Interviewer: The target is homoserine dehydrogenase from Bacteroidota: MFSGSLSYLFNNFSENQSLFSEVLLKARELGYTEPDPREDLDGMDVARKLLILAREIGLESEMDDVEIQNLIPEALQNEDDFDSFLQHKEELDIHYKKLKSSLKENEVLRYIGDLDVEKHQLNVKLIKVDKNSPLGGIKNADSIFEIYTSGYGDHPLIIQGAGAGAEVTARGVYTDILKIGNQL

The starting design is a 70-residue minibinder: EIFSISIDDDDDDDDDELLTRLAIAVVELYLDNDNDDQPIIYPFNISSDLLFRVVVPVLKKFGGRVRFII

Computed backbone of the complex, before any changes:
Amino acid sequence: MFSGSLSYLFNNFSENQSLFSEVLLKARELGYTEPDPREDLDGMDVARKLLILAREIGLESEMDDVEIQNLIPEALQNEDDFDSFLQHKEELDIHYKKLKSSLKENEVLRYIGDLDVEKHQLNVKLIKVDKNSPLGGIKNADSIFEIYTSGYGDHPLIIQGAGAGAEVTARGVYTDILKIGNQL
Amino acid sequence: EIFSISIDDDDDDDDDELLTRLAIAVVELYLDNDNDDQPIIYPFNISSDLLFRVVVPVLKKFGGRVRFII
């Protein structure tokens, strides 16, 4: 599974009048999804990455600890293949049309991994965010991390995969940051 | 005011370690600063390696929360 497929899907679904099934089939046609796009929609790839992250920082997490919001409506989760799944695309589209209609004017949908270290909470979920926020402002199939440290939850560190445009001279940057820190 | 950070990948192992120390130092500066601007790091590509080299050390040291799309 390519990590950019869900970013493409929700960037295009949230910004356009297209049906969810139409955006999904377009993503498949363009090669952003697996041949069976249902493999991109169950949240397991994000959940595995969350679990790896949690274990690396020292949490004793298991897959059962990850709360996963499956993007496939429950009634459609047991179809034999993608063609059978598509026979129910009207139900899929009604589901996402209702969700999109619940958005405020400046809100968009994003599917995220969310790790709260203090509460030991691992969530894969579809959320509503302001389109001008970091998560709402990403384009195409870009990736982003929002890192909130304890005590400073209002102002995250943003790491964003914008392609070319950022460059770090490793030796000089470390020295400059230490100088700024000492002056504060 | 906006931080602009450039990454030189002439030496992968040294650059990775320095990127990790940079991310930690940027968070420390952010925590000590009254400035409302959000620090943004734009590496060439975000990969699972960035997850381990930046996010893991920061969360180990400071605790907190991460939200991501990858």
């Amino acid at each position: 599974m390519f990590s950019g497929s869900l970013s493409y899907l929700f960037n295009n679904f949230s910004e356009n009048q297209s049906l969810f099934s139409e955006v999904l089939l377009k993503a498949r046609e363009l090669g952003y999804t697996e041949p069976d796009p249902r493999e991109d929609l169950d949240g397991m790839d994000v959940a595995r990455k969350l679990l790896i992250l949690a274990r690396e920082i020292g949490l004793e997490s298991e897959m059962d600890d990850v709360e996963i919001q499956n993007l496939i409506p429950e009634a459609l989760q047991n179809e034999d293949d993608f063609d059978s799944f598509l026979q129910h695309k009207e139900e899929l589209d009604i589901h996402y049309k209702k969700l999109k209609s619940s958005l405020k004017e400046n809100e968009v949908l994003r599917y995220i991994g969310d790790l709260d270290v203090e509460k030991h909470q691992l969530n894969v979920k579809l959320i509503k965010v302001d389109k001008n926020s970091p998560l709402g402002g990403i384009k195409n199939a870009d990736s982003i991390f929002e890192i909130y440290t304890s005590g400073y939850g209002d102002h995250p560190l943003i790491i964003q995969g914008a392609g070319a445009g950022a460059e770090v001279t490793a030796r000089g940057v470390y020295t400059d940051i230490l100088k700024i820190g000492n002056q504060l | 005011e906006i931080f602009s950070i450039s990454i030189d990948d002439d030496d992968d192992d040294d650059d990775d370690e320095l990127l990790t120390r940079l991310a930690i130092a940027v968070v420390e500066l952010y925590l000590d600063n009254d400035n409302d601007d959000q620090p943004i790091i734009y590496p060439f590509n975000i990969s699972s390696d960035l997850l381990f080299r930046v996010v893991v050390p920061v969360l180990k040291k400071f605790g907190g929360r991460v939200r991501f799309i990858i």

Where do they meet?

Designer: The binder's third strand hydrogen-bonds to target strands around G113 and E146. Its second helix covers a hydrophobic patch including target I52, I57 and F145, while its first helix reaches target L157 and I177. All structures here are predicted, and each outcome is computed from them rather than measured.

Interviewer: What happens with L59F, G64K and I70S?

Designer: The modelled interaction gets stronger, and this mutant becomes the working design. F59 keeps leucine's contact with target I57 and also reaches target L53 and L115, plausibly filling that patch better. K64 trades a backbone hydrogen bond to target S150 for one to Y148, and S70 hydrogen-bonds to target K49. The binder also shifts, and no single mutation can take the credit.

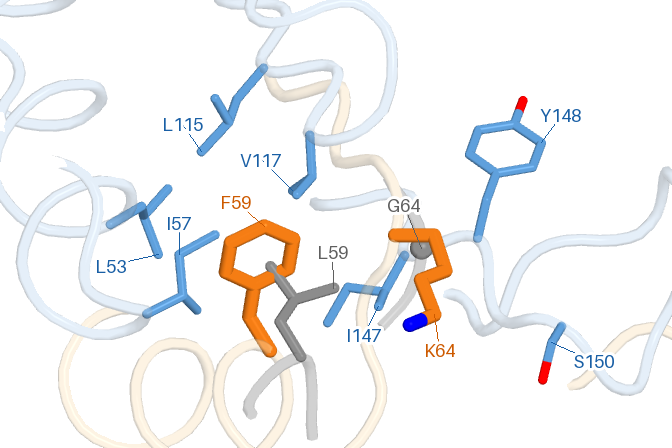
G64K and L59F near target L53, I57, L115 and Y148, with old side chains gray, new ones orange and target residues blue. In every panel, a dashed line is a polar contact in that particular model; the text follows the consensus of the predictions, so the two can differ.

Interviewer: And Y30A, Y42W and I69A on top of that?

Designer: The modelled interaction is about the same, so they are not kept. A30 loses target Y152, and A69 gives up packing against target I112, L135 and their neighbors, though its backbone still pairs with I144. In a shifted pose, binder W42 and I40 gain backbone bonds to target I158 and P156, so gains may offset losses.

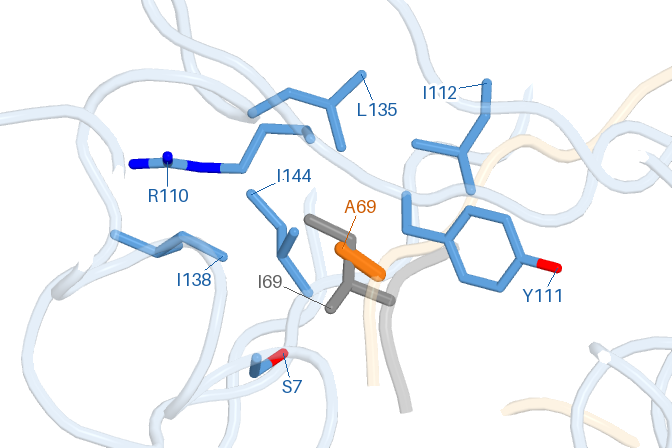
I69A beside target I112, L135, I138 and I144.

Interviewer: What about L51R, F68V and S70K?

Designer: The modelled interaction gets far weaker, and the mutant cannot be placed reliably. In the working design, L51 lies against target F145 and I159, and F68 nestles among target V46, L50 and L53. Adding charge and removing a ring probably suit those greasy surfaces poorly, and K70 might repel target K49.

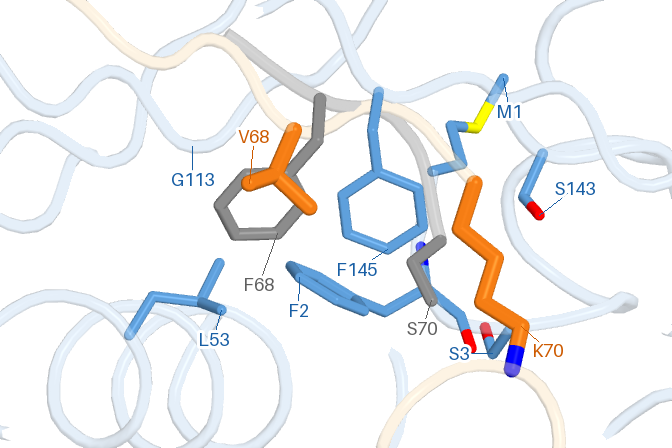
F68V and S70K near target L53, G113, S143 and F145.

Interviewer: How do L51H and V55M fare?

Designer: They weaken the modelled interaction. H51 hydrogen-bonds to target S143 but loses leucine's packing on target I159, Q160 and G161. M55 adds target L53 and I147. The lost packing may outweigh the additions, though the two mutations are not separated.

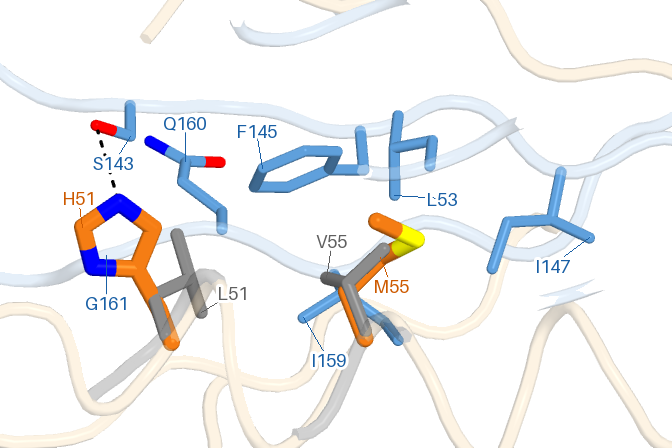
L51H and V55M among target L53, S143, F145 and I159.

Interviewer: What do V66Y and I69P do?

Designer: The modelled interaction becomes much weaker, with no dependable pose. Binder V66 and I69 pair through their backbones with target L115 and I144. Proline lacks the amide hydrogen used in strand pairing, and tyrosine may crowd the space beside target L115 and F145. Either could be responsible.

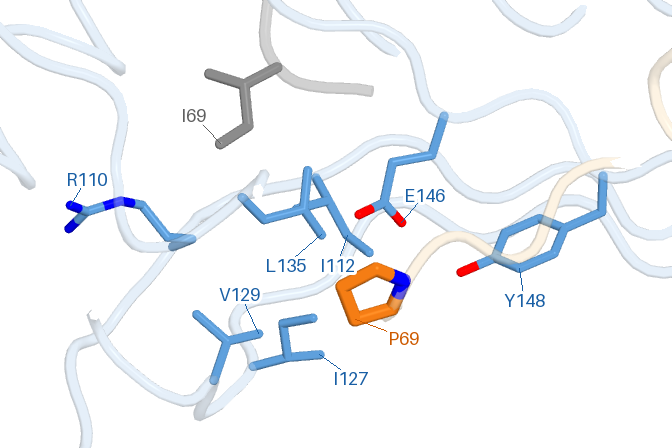
I69P laid onto the earlier design's pose, near target R110, I112 and L135.

Interviewer: And I40W, F52L and G63Y?

Designer: This mutant's modelled interaction is also far weaker, and its placement is uncertain. F52 spans target K49, I52, L53 and F145, which leucine may cover less fully. Binder I40 and G63 only graze the target, but large rings there could clash, and the loop may need glycine's flexibility.

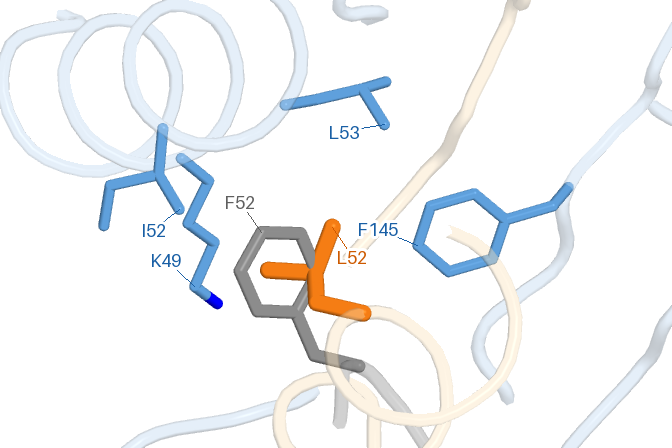
F52L against target K49, I52, L53 and F145.

Interviewer: What comes of V26F, K64E and R65A?

Designer: Little changes in modelled strength, so the working design stays. A65 loses the salt bridge to target D114, but also an unfavorable approach to target K125. F26 contacts target I180 instead of I177. Binder positions 64 and 65 keep their backbone hydrogen bonds, which may explain the tolerance.

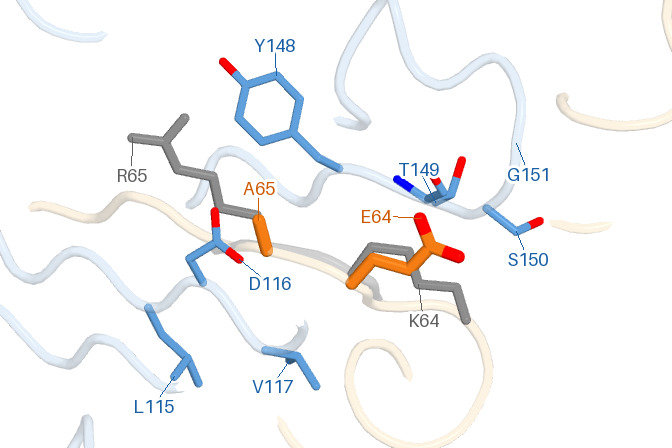
K64E and R65A near target D116, V117, Y148 and S150.

Interviewer: What about P43Q alone?

Designer: It strengthens the modelled interaction and is carried forward. Proline, in the binder's second strand, hardly reaches target Q160, whereas glutamine rests against it. Removing proline may also let the strand settle better. Elsewhere, binder Y30 gains a hydrogen bond to target T149.

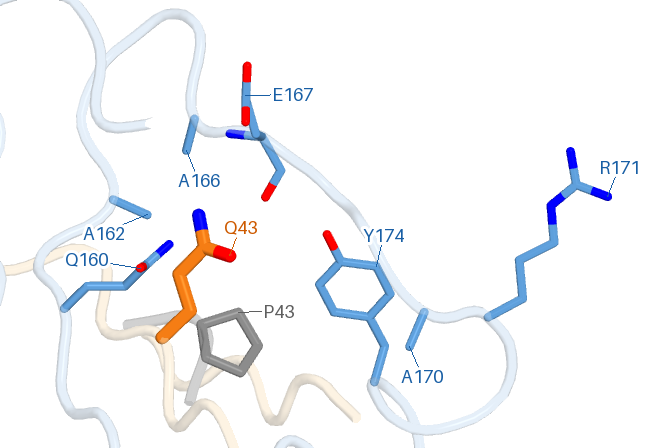
P43Q beside target Q160, A162 and E167.

Interviewer: And its neighbor, with F44V?

Designer: The modelled interaction gets weaker. F44 lies on target I159 and makes backbone bonds to target Q160 and A162. Valine keeps the Q160 bond but contacts target T175 and I177 instead. The ring may help hold this strand in position.

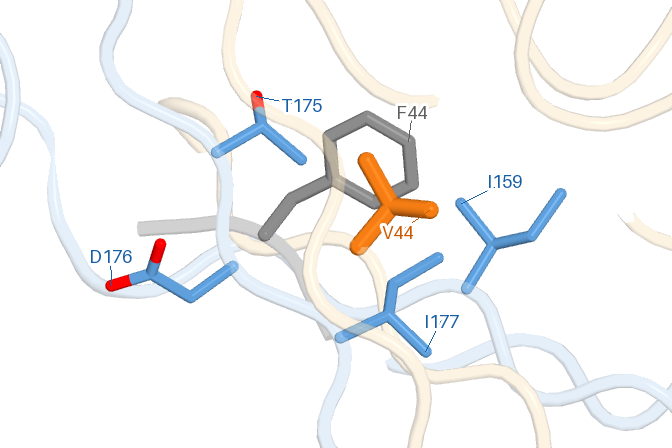
F44V, with the old binder laid onto the new pose, near target I159, T175 and I177.

Interviewer: What happens with Y42F and S48E?

Designer: The modelled interaction grows stronger, and both join the working design. F42 retains tyrosine's packing on target L157 and its backbone bonds to target I158 and Q160. E48, in the second helix, keeps a hydrogen bond to target S3 and adds a salt bridge to target K49. That charge pair is a plausible cause, but no mutant isolates it.

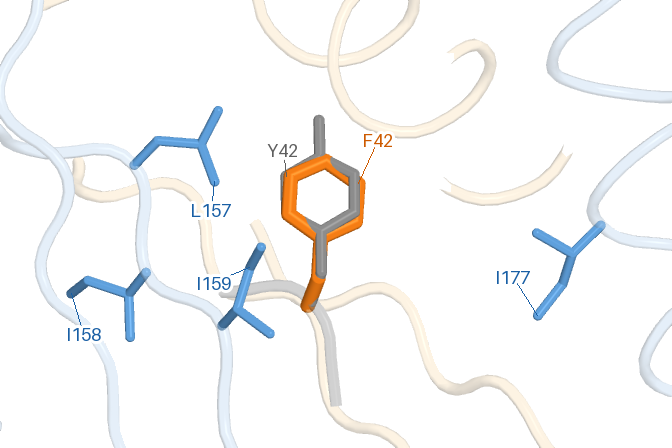
Y42F near target L157, I158, I159 and I177.

Interviewer: How does N45S do?

Designer: It makes the modelled interaction far weaker. Both residues merely brush the target loop around G163, so direct contacts do not explain the size of the drop. Binder Y30 and E48 lose hydrogen bonds to target T149 and S3, suggesting that asparagine supports the binder's loop shape and thereby its wider fit.

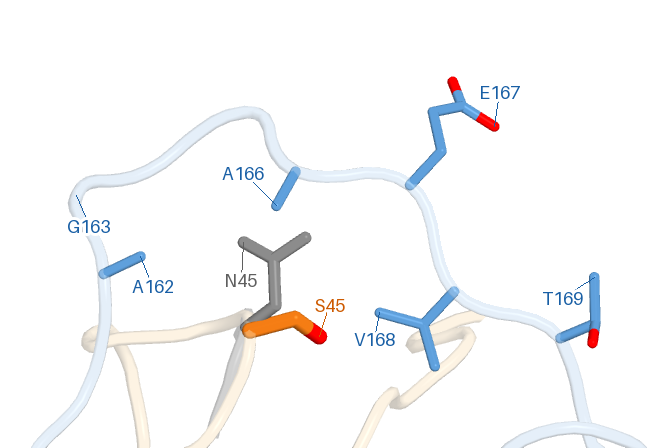
N45S near target A162, G163, E167 and V168.

Interviewer: And R21G?

Designer: The modelled interaction weakens. R21 only skims target Y174, and glycine makes no lasting contact. Glycine may loosen the first helix, consistent with binder V26 losing target L157 and binder Y30 losing target T149.

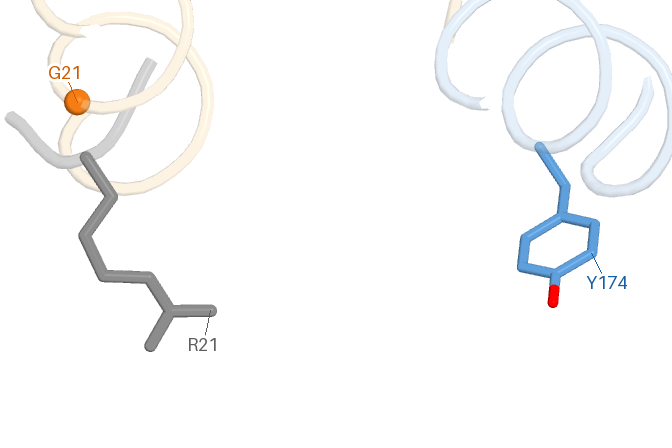
R21G beside target Y174.

Interviewer: What about E28Y with Q43R?

Designer: A much weaker modelled interaction results. Y28 gains contact with target L184, and R43 still lies against target Q160, so the local contacts offer little explanation. Farther away, the hydrogen bonds to target T149 and S3 disappear again.

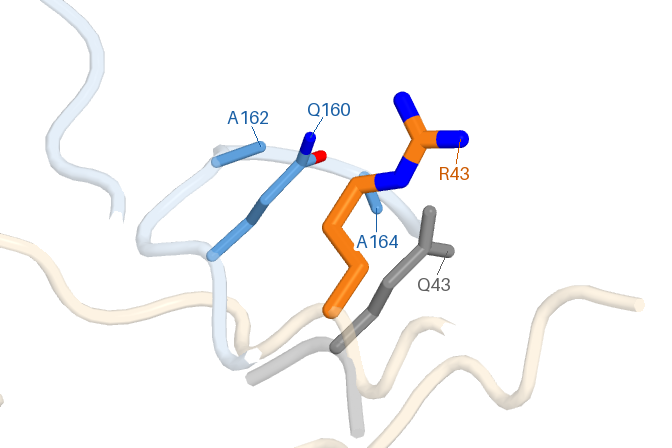
Q43R near target Q160, A162 and A164.

Interviewer: And Q38E with R53K?

Designer: The modelled interaction gets far weaker. Binder Q38 grazes target H155, while E38 makes a backbone hydrogen bond to target Y152. Binder position 53 has no stable contact either way. The bonds to target T149 and S3 are lost here too, though the cause is unclear.

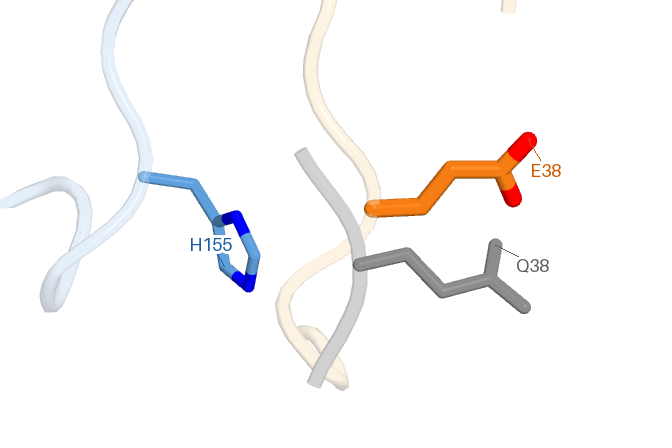
Q38E beside target H155.

Interviewer: What do D37G and N45P give?

Designer: They greatly weaken the modelled interaction. G37 gains a backbone bond to target H155 and P45 scarcely meets target A162, but the binder shifts and its Y30 leaves target T149. As with N45S, an altered loop shape is plausible, although D37G may contribute.

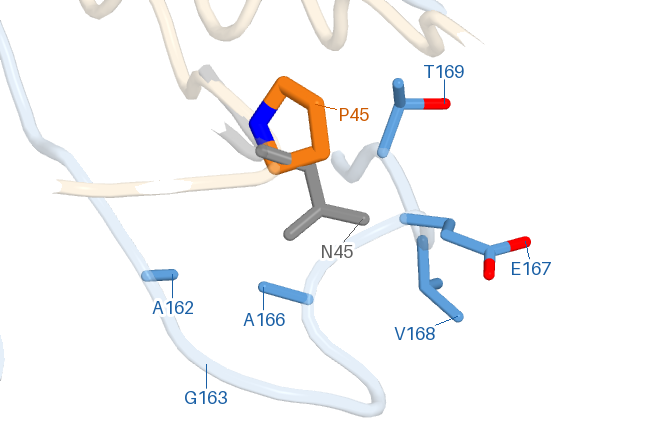
N45P near target A162, G163 and E167.

Interviewer: How about R67N?

Designer: The modelled interaction is weaker. Asparagine preserves backbone pairing with target E146 but loses arginine's salt bridge to it, along with the hydrogen bond to target Y148 and packing on target I112. Length and positive charge both seem useful here.

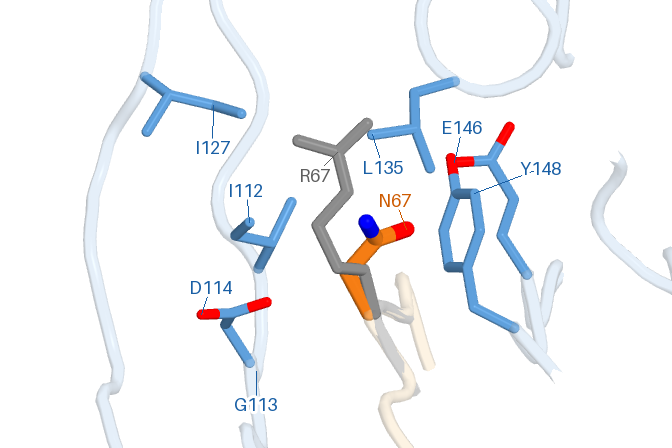
R67N among target I112, D114, E146 and Y148.

Interviewer: Which design comes out best overall?

Designer: The one carrying Y42F, P43Q, S48E, L59F, G64K and I70S. Its modelled interaction is far stronger than the starting design's, and its interface is confidently predicted: EIFSISIDDDDDDDDDELLTRLAIAVVELYLDNDNDDQPIIFQFNISEDLLFRVVVPVFKKFGKRVRFIS

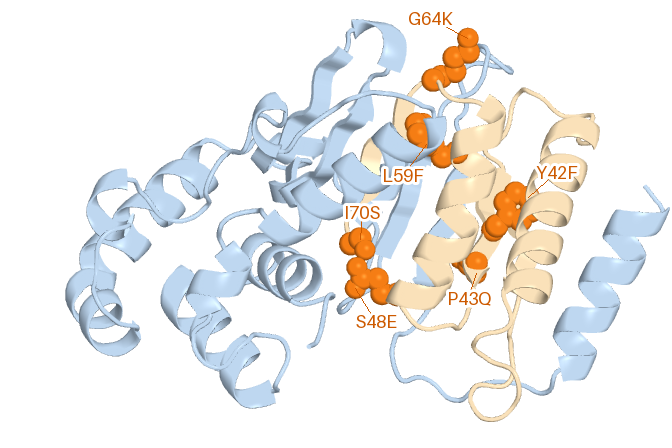
The final complex, with the target pale blue, the binder pale orange and side chains that differ from the start as orange spheres.

Interviewer: So what does this target want from a binder?

Designer: The predictions favor two stretches of backbone pairing around a hydrophobic center. Binder positions 40 to 44 follow target I158 to A162, while positions 64 to 69 pair with target G113 to V117 and I144 to Y148. Nonpolar binder residues F44, L51, F52, F59 and F68 cover the surface around target L53, F145 and I159, though only F44 is tested alone. At the edges, the predictions favor glutamine at 43, arginine at 67 facing target E146, and probably glutamate at 48 facing target K49.

They disfavor proline in the pairing strands, glycine at helix position 21 and, judging from combined mutations, polar residues at 51 or smaller ones at 52 and 68. They also favor keeping binder N45, which hardly contacts the target yet appears to support the fit of the whole interface.